User: The target is a VHS domain-containing protein from Eumetazoa.

Target sequence: MGKGGGTFERLLDKATSQLLLETDWESILQICDLIRQGDTQAKYAIGAIKKKLMDKNPHVALYGLEVLESVVKNCGPDSP

Starting nanobody, numbered sequentially: QVQLVESGGGLVQAGGSLRLSCAASESTLSRRAAGWFRQAPGPEREFVAWILSDNGTTYYRNSVKGRFTISRDNAKNTVYLQMNNMKPEDTAVYYCAARSTSGRSGVDYNYYWGQGTQVTVSS

In silico complex, binder last:
């Protein structure tokens, strides 16, 4: 059984929560750090963020776009 | 204030094609992440396609991948959605969206939205 609730997954859930009042830049930057440090594989992270885009709640999807912009643009060109 | 205006919606037979356009009132669309959401009869808008503000990286909803193409014409300050091999489930109001600057308000206020254009796919 794989371990759920890893650091990346908790940060992504926090950064895309429908309860947010504003963009959670602290969580987004920590996600970028995990990817840059190699703690989270970039391909895995992009896949998980894309699932947030499919969320039935449009706010979760929009926050997913916020994370995606930062990961692709600010975390480096090897984040395909 | 940025105004987004969608065009190109209408009625199409299943298997047909349409191209949606989203033009901005200002020249800022070429530097913004932008894309399309749609709302069928039902409660929620859903993501369709997106083009990032970087070098134009694109993402698609799984159900439209391979059939829809988002593109940008920076000279015309316009974003397009080419929709091919259309299906009845693509029937919806299509909304153009463009990201504004990061804000401290709710996420809806970080995006400009158009008024929507109806797309209907007859079986």
């Amino acid at each position: 059984m794989g371990k759920g609730g890893g650091t990346f997954e908790r940060l992504l859930d926090k950064a895309t929560s429908q309860l947010l009042l504003e963009t959670d830049w602290e969580s987004i930057l920590q996600i970028c750090d995990l990817i840059r440090q190699g703690d989270t594989q970039a391909k895995y992270a992009i896949g998980a963020i894309k699932k947030k885009l499919m969320d039935k709640n449009p706010h979760v999807a929009l926050y997913g776009l916020e994370v995606l912009e930062s990961v692709v643009k600010n975390c480096g060109p090897d984040s395909p | 204030q940025v105004q987004l205006v969608e065009s190109g919606g209408g009625l199409v037979q299943a298997g047909g094609s349409l191209r949606l356009s989203c033009a901005a009132s200002e020249s800022t669309l070429s530097r913004r992440a932008a894309g399309w959401f749609r709302q069928a009869p039902g409660p929620e808008r859903e993501f369709v396609a997106w083009i990032l503000s970087d070098n134009g990286t694109t993402y698609y909803r799984n159900s439209v991948k391979g059939r829809f193409t988002i593109s940008r014409d920076n000279a015309k300050n316009t974003v397009y959605l080419q929709m091919n091999n259309m299906k009845p489930e693509d029937t919806a109001v299509y909304y153009c969206a463009a990201r504004s600057t990061s804000g401290r308000s709710g996420v809806d206020y970080n995006y400009y939205w158009g008024q929507g254009t109806q797309v209907t796919v007859s079986s």

Model: All structures and binding outcomes here are computed, with no measured affinities behind them.

User: In the first round, is R99G with G106R harmful or helpful?

Model: Very harmful, by prediction. In the binder's CDR3, R99 loses its salt bridge to target E66, and position 106 its backbone hydrogen bond to target L21. Binder V107 and D108 also release target H59, suggesting a disturbed loop.

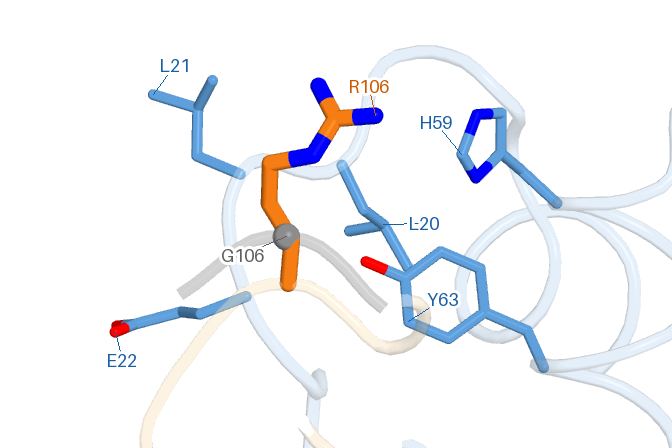
G106R near target L21 and E22, with the old side chain gray, the new orange and target residues blue. The close-ups each come from a single predicted structure, whose polar contacts are dashed; the text goes by what most predictions agree on, which may be fewer bonds.

User: Rate S53Y with Y59A for binding.

Model: Beneficial, by prediction, so this becomes the parent. In CDR2, position 53 gives up hydrogen bonds to target E69 and K73, while A59 keeps target K50 but loses L68. Binder R32 gains a salt bridge to E69, and binder K65 no longer sits near the like-charged K50. Better charge pairing may explain the gain.

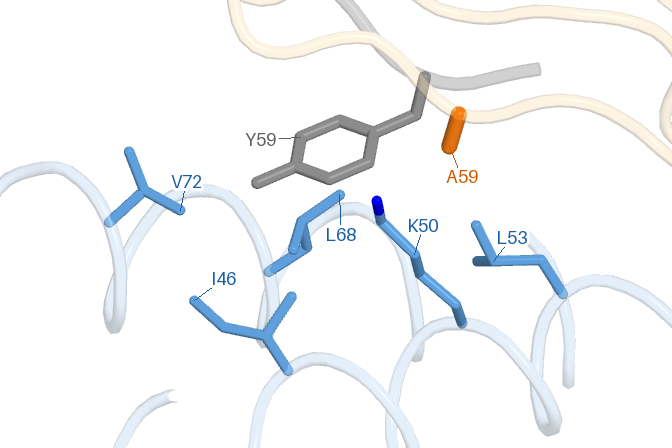
Y59A near target K50 and L68.

User: How is binding affected by R32E with D54E?

Model: Hardly at all in the prediction, so the parent stays. CDR1's residue 32 trades its salt bridge with target E69 for repulsion. Binder E54 also approaches E69, but keeps the bridge to target K73 and adds packing there, possibly compensating.

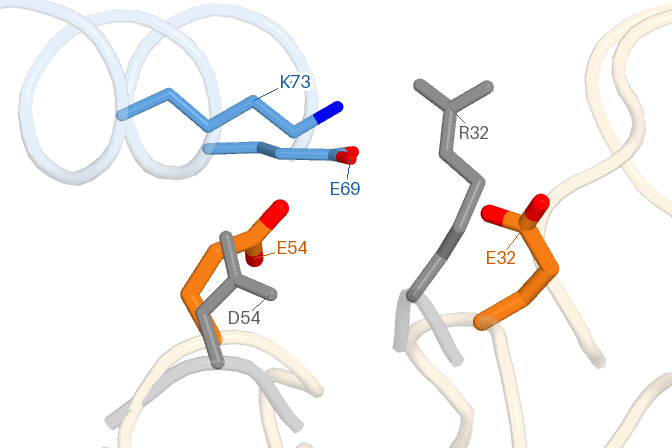
D54E and R32E near target E69 and K73.

User: Is N110D with Y111P positive, negative or null for affinity?

Model: Strongly negative, as modelled. In CDR3, N110's hydrogen bonds to target T23 and E66 vanish. Proline still touches target L62, but lacks Y111's hydrogen bond to that backbone and its contact with E66. The binder shifts, perhaps because aspartate repels E66 or proline constrains the loop.

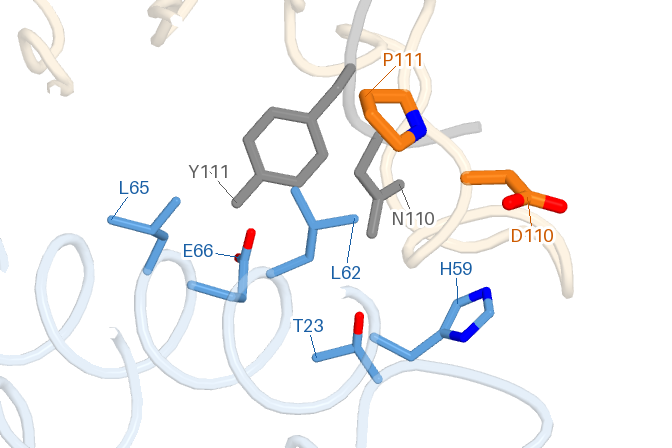
Y111P and N110D near target T23, L62 and E66.

User: Does W50T with R99L weaken or strengthen the grip?

Model: It is predicted to weaken it greatly. CDR2's T50 still meets target L65, with a much smaller side chain. Binder L99 lies against target L65 and E66 but cannot form arginine's salt bridges to E66 and E69, and the binder repositions.

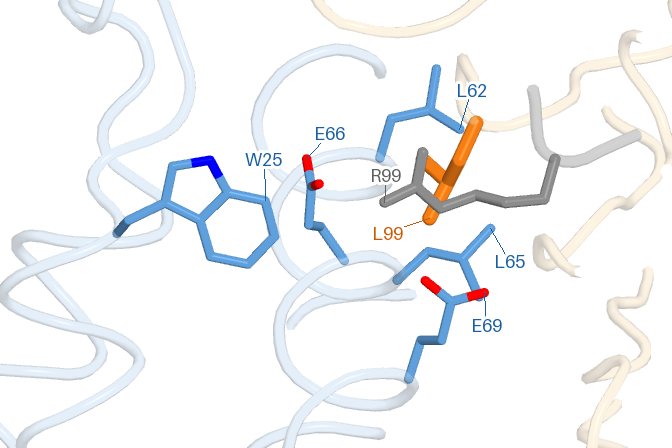
R99L near target L65, E66 and E69.

User: What happens to binding with G103T and V107T?

Model: Predicted binding deteriorates. CDR3 position 103 makes no consistent contact either way. Binder V107 nestles against target H59, L62 and Y63, whereas threonine only grazes target E22. A hydroxyl may suit that largely nonpolar patch poorly.

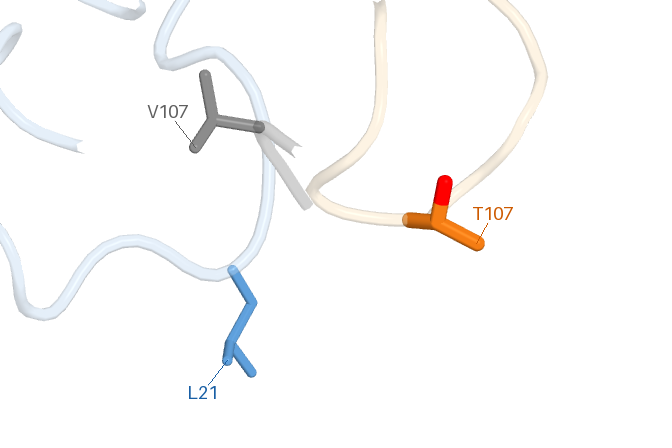
V107T near target L21, with the old binder superimposed on the new pose.

User: Is R32D with N110Y harmful or helpful?

Model: Very harmful, by prediction. In the parent, binder R32 pairs with target E69, and binder N110 hydrogen-bonds to target T23 and E66. The variant cannot be placed reliably, so repulsion from aspartate and crowding by tyrosine are only guesses.

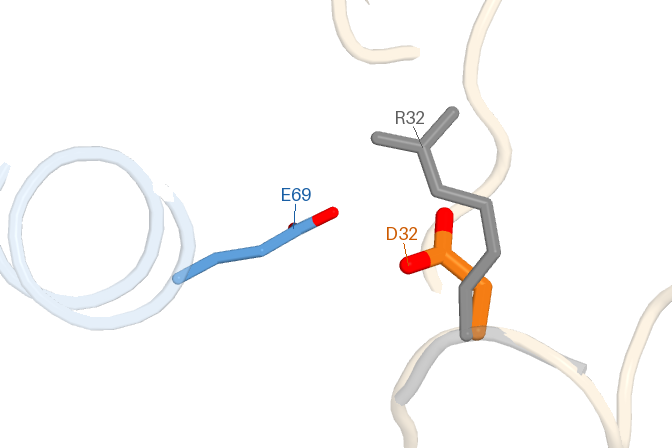
R32D near target E69, with the variant superimposed on the parent's pose.

User: Rate R99H with V107R.

Model: Most likely very harmful to modelled binding. Binder H99, shorter and mostly uncharged, only brushes target E66 and forms neither of arginine's salt bridges. Binder R107 leaves valine's patch and skims target L21, so both CDR3 anchors are lost.

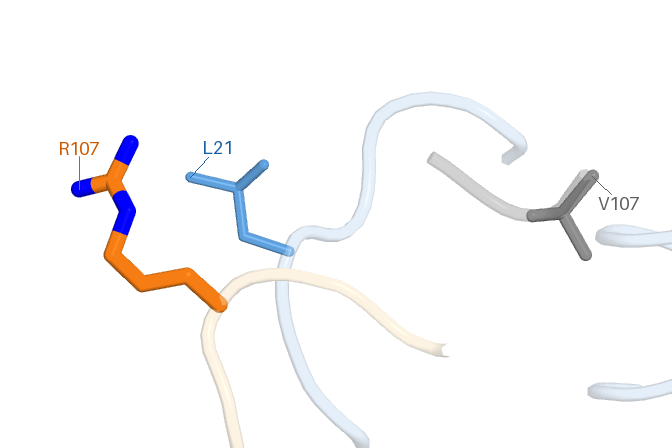
V107R near target L21, with the old binder superimposed on the new pose.

User: How is binding affected by T58I with G106Q?

Model: Positively, by prediction, making this the new parent. CDR2 position 58 loses a backbone hydrogen bond to target K50. Binder residue 106 stays peripheral, brushing target L21 and H59 instead of L21 and E22. Binder R32's bridge to target E69 also goes, so the contacts don't explain the gain.

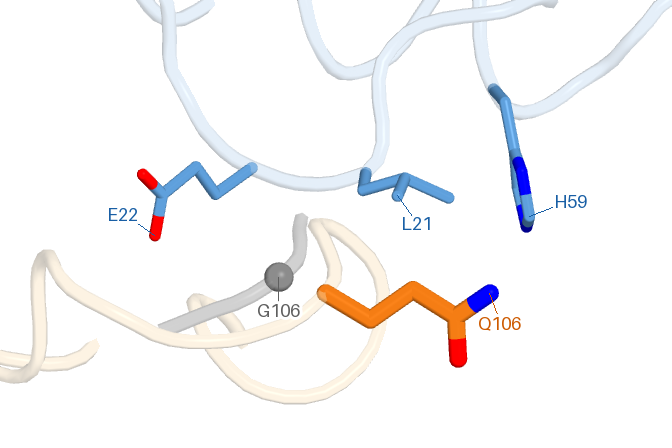
G106Q near target L21, E22 and H59.

User: Is A33H with D108Q positive, negative or null?

Model: Strongly negative for predicted affinity. CDR1's H33 gains a hydrogen bond to target E69, which alanine only grazes. Binder Q108 still touches target H59 but loses aspartate's hydrogen bond, and binder N110 loses its bonds to target T23 and E66. Those losses seem to outweigh the gain.

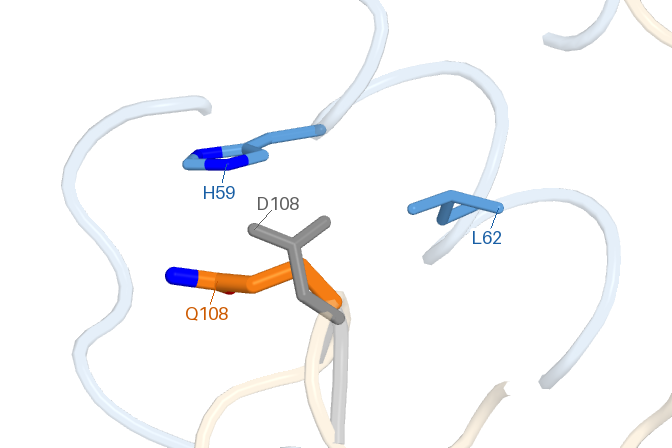
D108Q near target H59 and L62.

User: Does T57I with N110Q weaken or strengthen the grip?

Model: It weakens the modelled grip. CDR2's I57 rests against target V72, as threonine does. Binder Q110 keeps the hydrogen bond to target T23 but loses E66, as does binder Y111. The longer amide may fit less well.

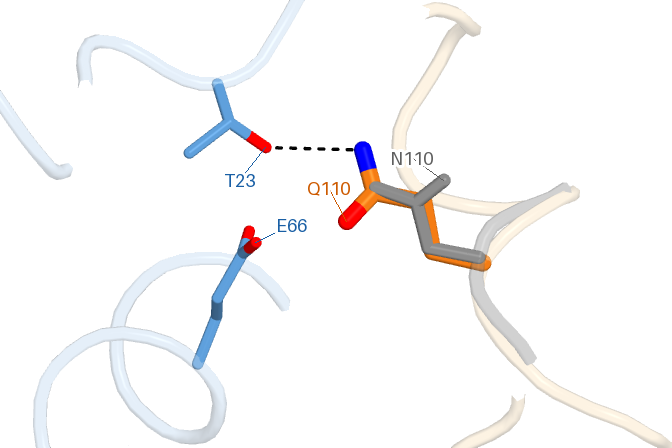
N110Q near target T23 and E66.

User: What happens with T57Y and N110K?

Model: Binding is expected to deteriorate. Binder Y57 still contacts target V72, while K110 keeps target T23 and swaps asparagine's hydrogen bond with E66 for a salt bridge. However, binder A59 leaves target K50 and binder Y111 leaves E66, perhaps displaced by the larger residues.

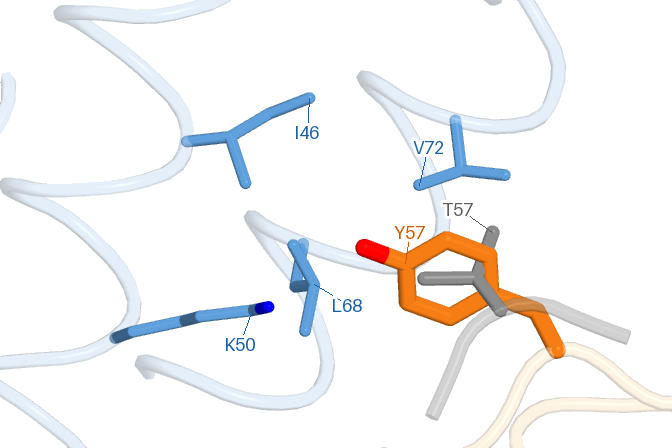
T57Y near target K50 and V72.

User: Is R99G with D108A harmful or helpful?

Model: Very harmful, by prediction, and the binder's placement becomes uncertain. Glycine cannot replace R99's salt bridges to target E66 and E69, nor alanine D108's hydrogen bond to target H59, which plausibly leaves CDR3 unanchored.

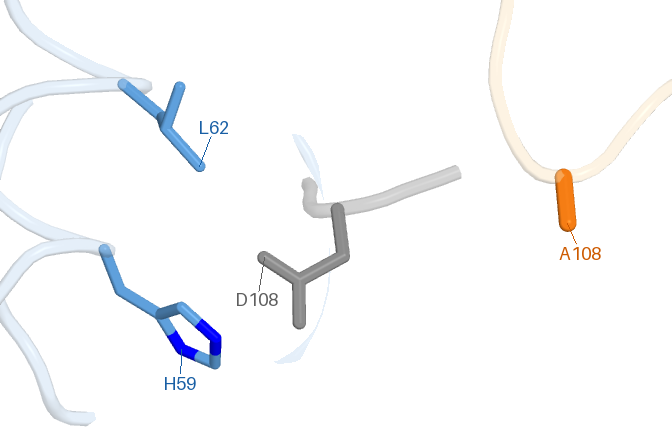
D108A near target H59 and L62, with the variant superimposed on the parent's pose.

User: Rate W50Q with V107W.

Model: Most likely very harmful, with no dependable arrangement predicted. Glutamine removes the binder's aromatic cover over target L65, and tryptophan may be too large for valine's place against target H59, L62 and Y63.

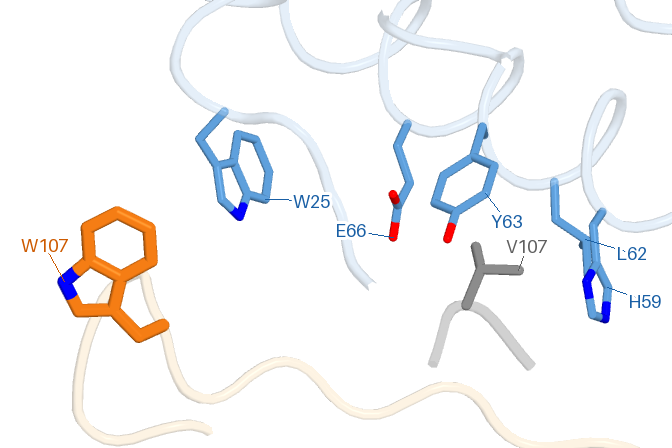
V107W near target H59, L62 and Y63, with the variant superimposed on the parent's pose.

User: How is binding affected by L52W with G103L?

Model: Negatively, as computed. CDR2's W52 keeps target E69 and gains L65 and L68, but loses V72. Binder residue 103 loses its faint contact with target T23 and W25. Binder V107 also releases target H59, and binder N110 releases T23, so added bulk may unsettle CDR3.

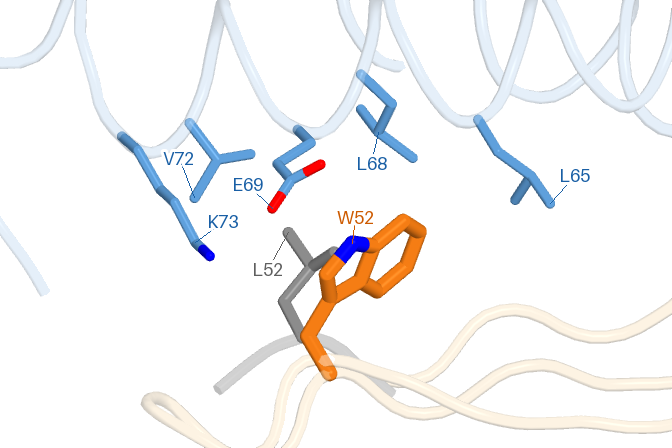
L52W near target L65, L68, E69 and V72.

User: Is L52F with D54N positive, negative or null?

Model: Negative for predicted affinity. Like tryptophan, binder F52 reaches target L68 at the expense of V72, hinting that leucine fits better. Binder N54 loses aspartate's charge and its light contact with target V72 and K73.

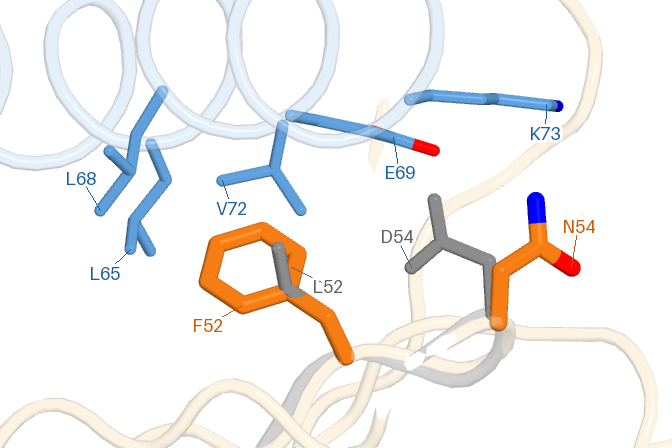
L52F and D54N near target L68, V72 and K73.

User: Does A59Y with D108N weaken or strengthen the grip?

Model: It greatly weakens the predicted grip. Binder Y59 regains target L68, but binder K65 again approaches the like-charged target K50. Binder N108 loses aspartate's hydrogen bond to target H59, and binder Y111 its bond to the backbone of target L62. Either substitution could be responsible.

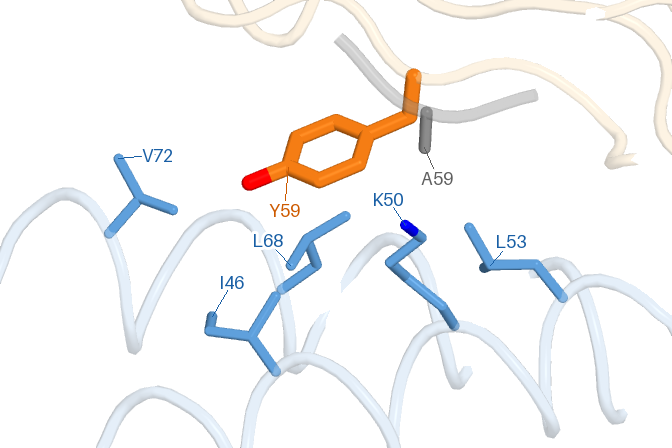
A59Y near target K50 and L68.

User: Which design is best overall, and what does this target want?

Model: The design carrying S53Y, Y59A, T58I and G106Q is predicted to bind far better than the start, with a confidently modelled interface.

Final sequence: QVQLVESGGGLVQAGGSLRLSCAASESTLSRRAAGWFRQAPGPEREFVAWILYDNGTIAYRNSVKGRFTISRDNAKNTVYLQMNNMKPEDTAVYYCAARSTSGRSQVDYNYYWGQGTQVTVSS

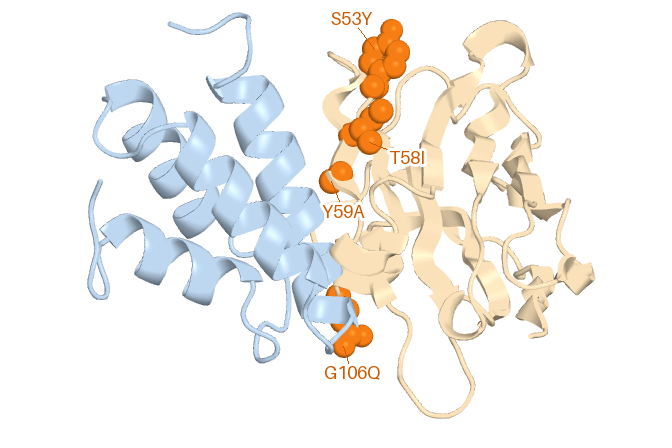
The final complex, with the target pale blue, the binder pale orange and changed side chains as orange spheres.

The predictions favor nonpolar cover for the target's helical face: binder F37, Y111 and W113 against target L62, W50 against L65, F47 against L53 and M54, and leucine at 52 against V72.

In the binder's CDR3, they favor arginine at 99 for target E66 and E69, compact nonpolar valine at 107, aspartate at 108 for target H59, and asparagine at 110 for target T23 and E66. Alanine at binder 59 accompanies an improvement, possibly by easing repulsion near target K50.

They argue against removing R99's charge, making binder 107 polar or bulky, replacing D108 or N110 even conservatively, and placing aromatics at binder 52. Because substitutions come in pairs, each of these preferences is an inference.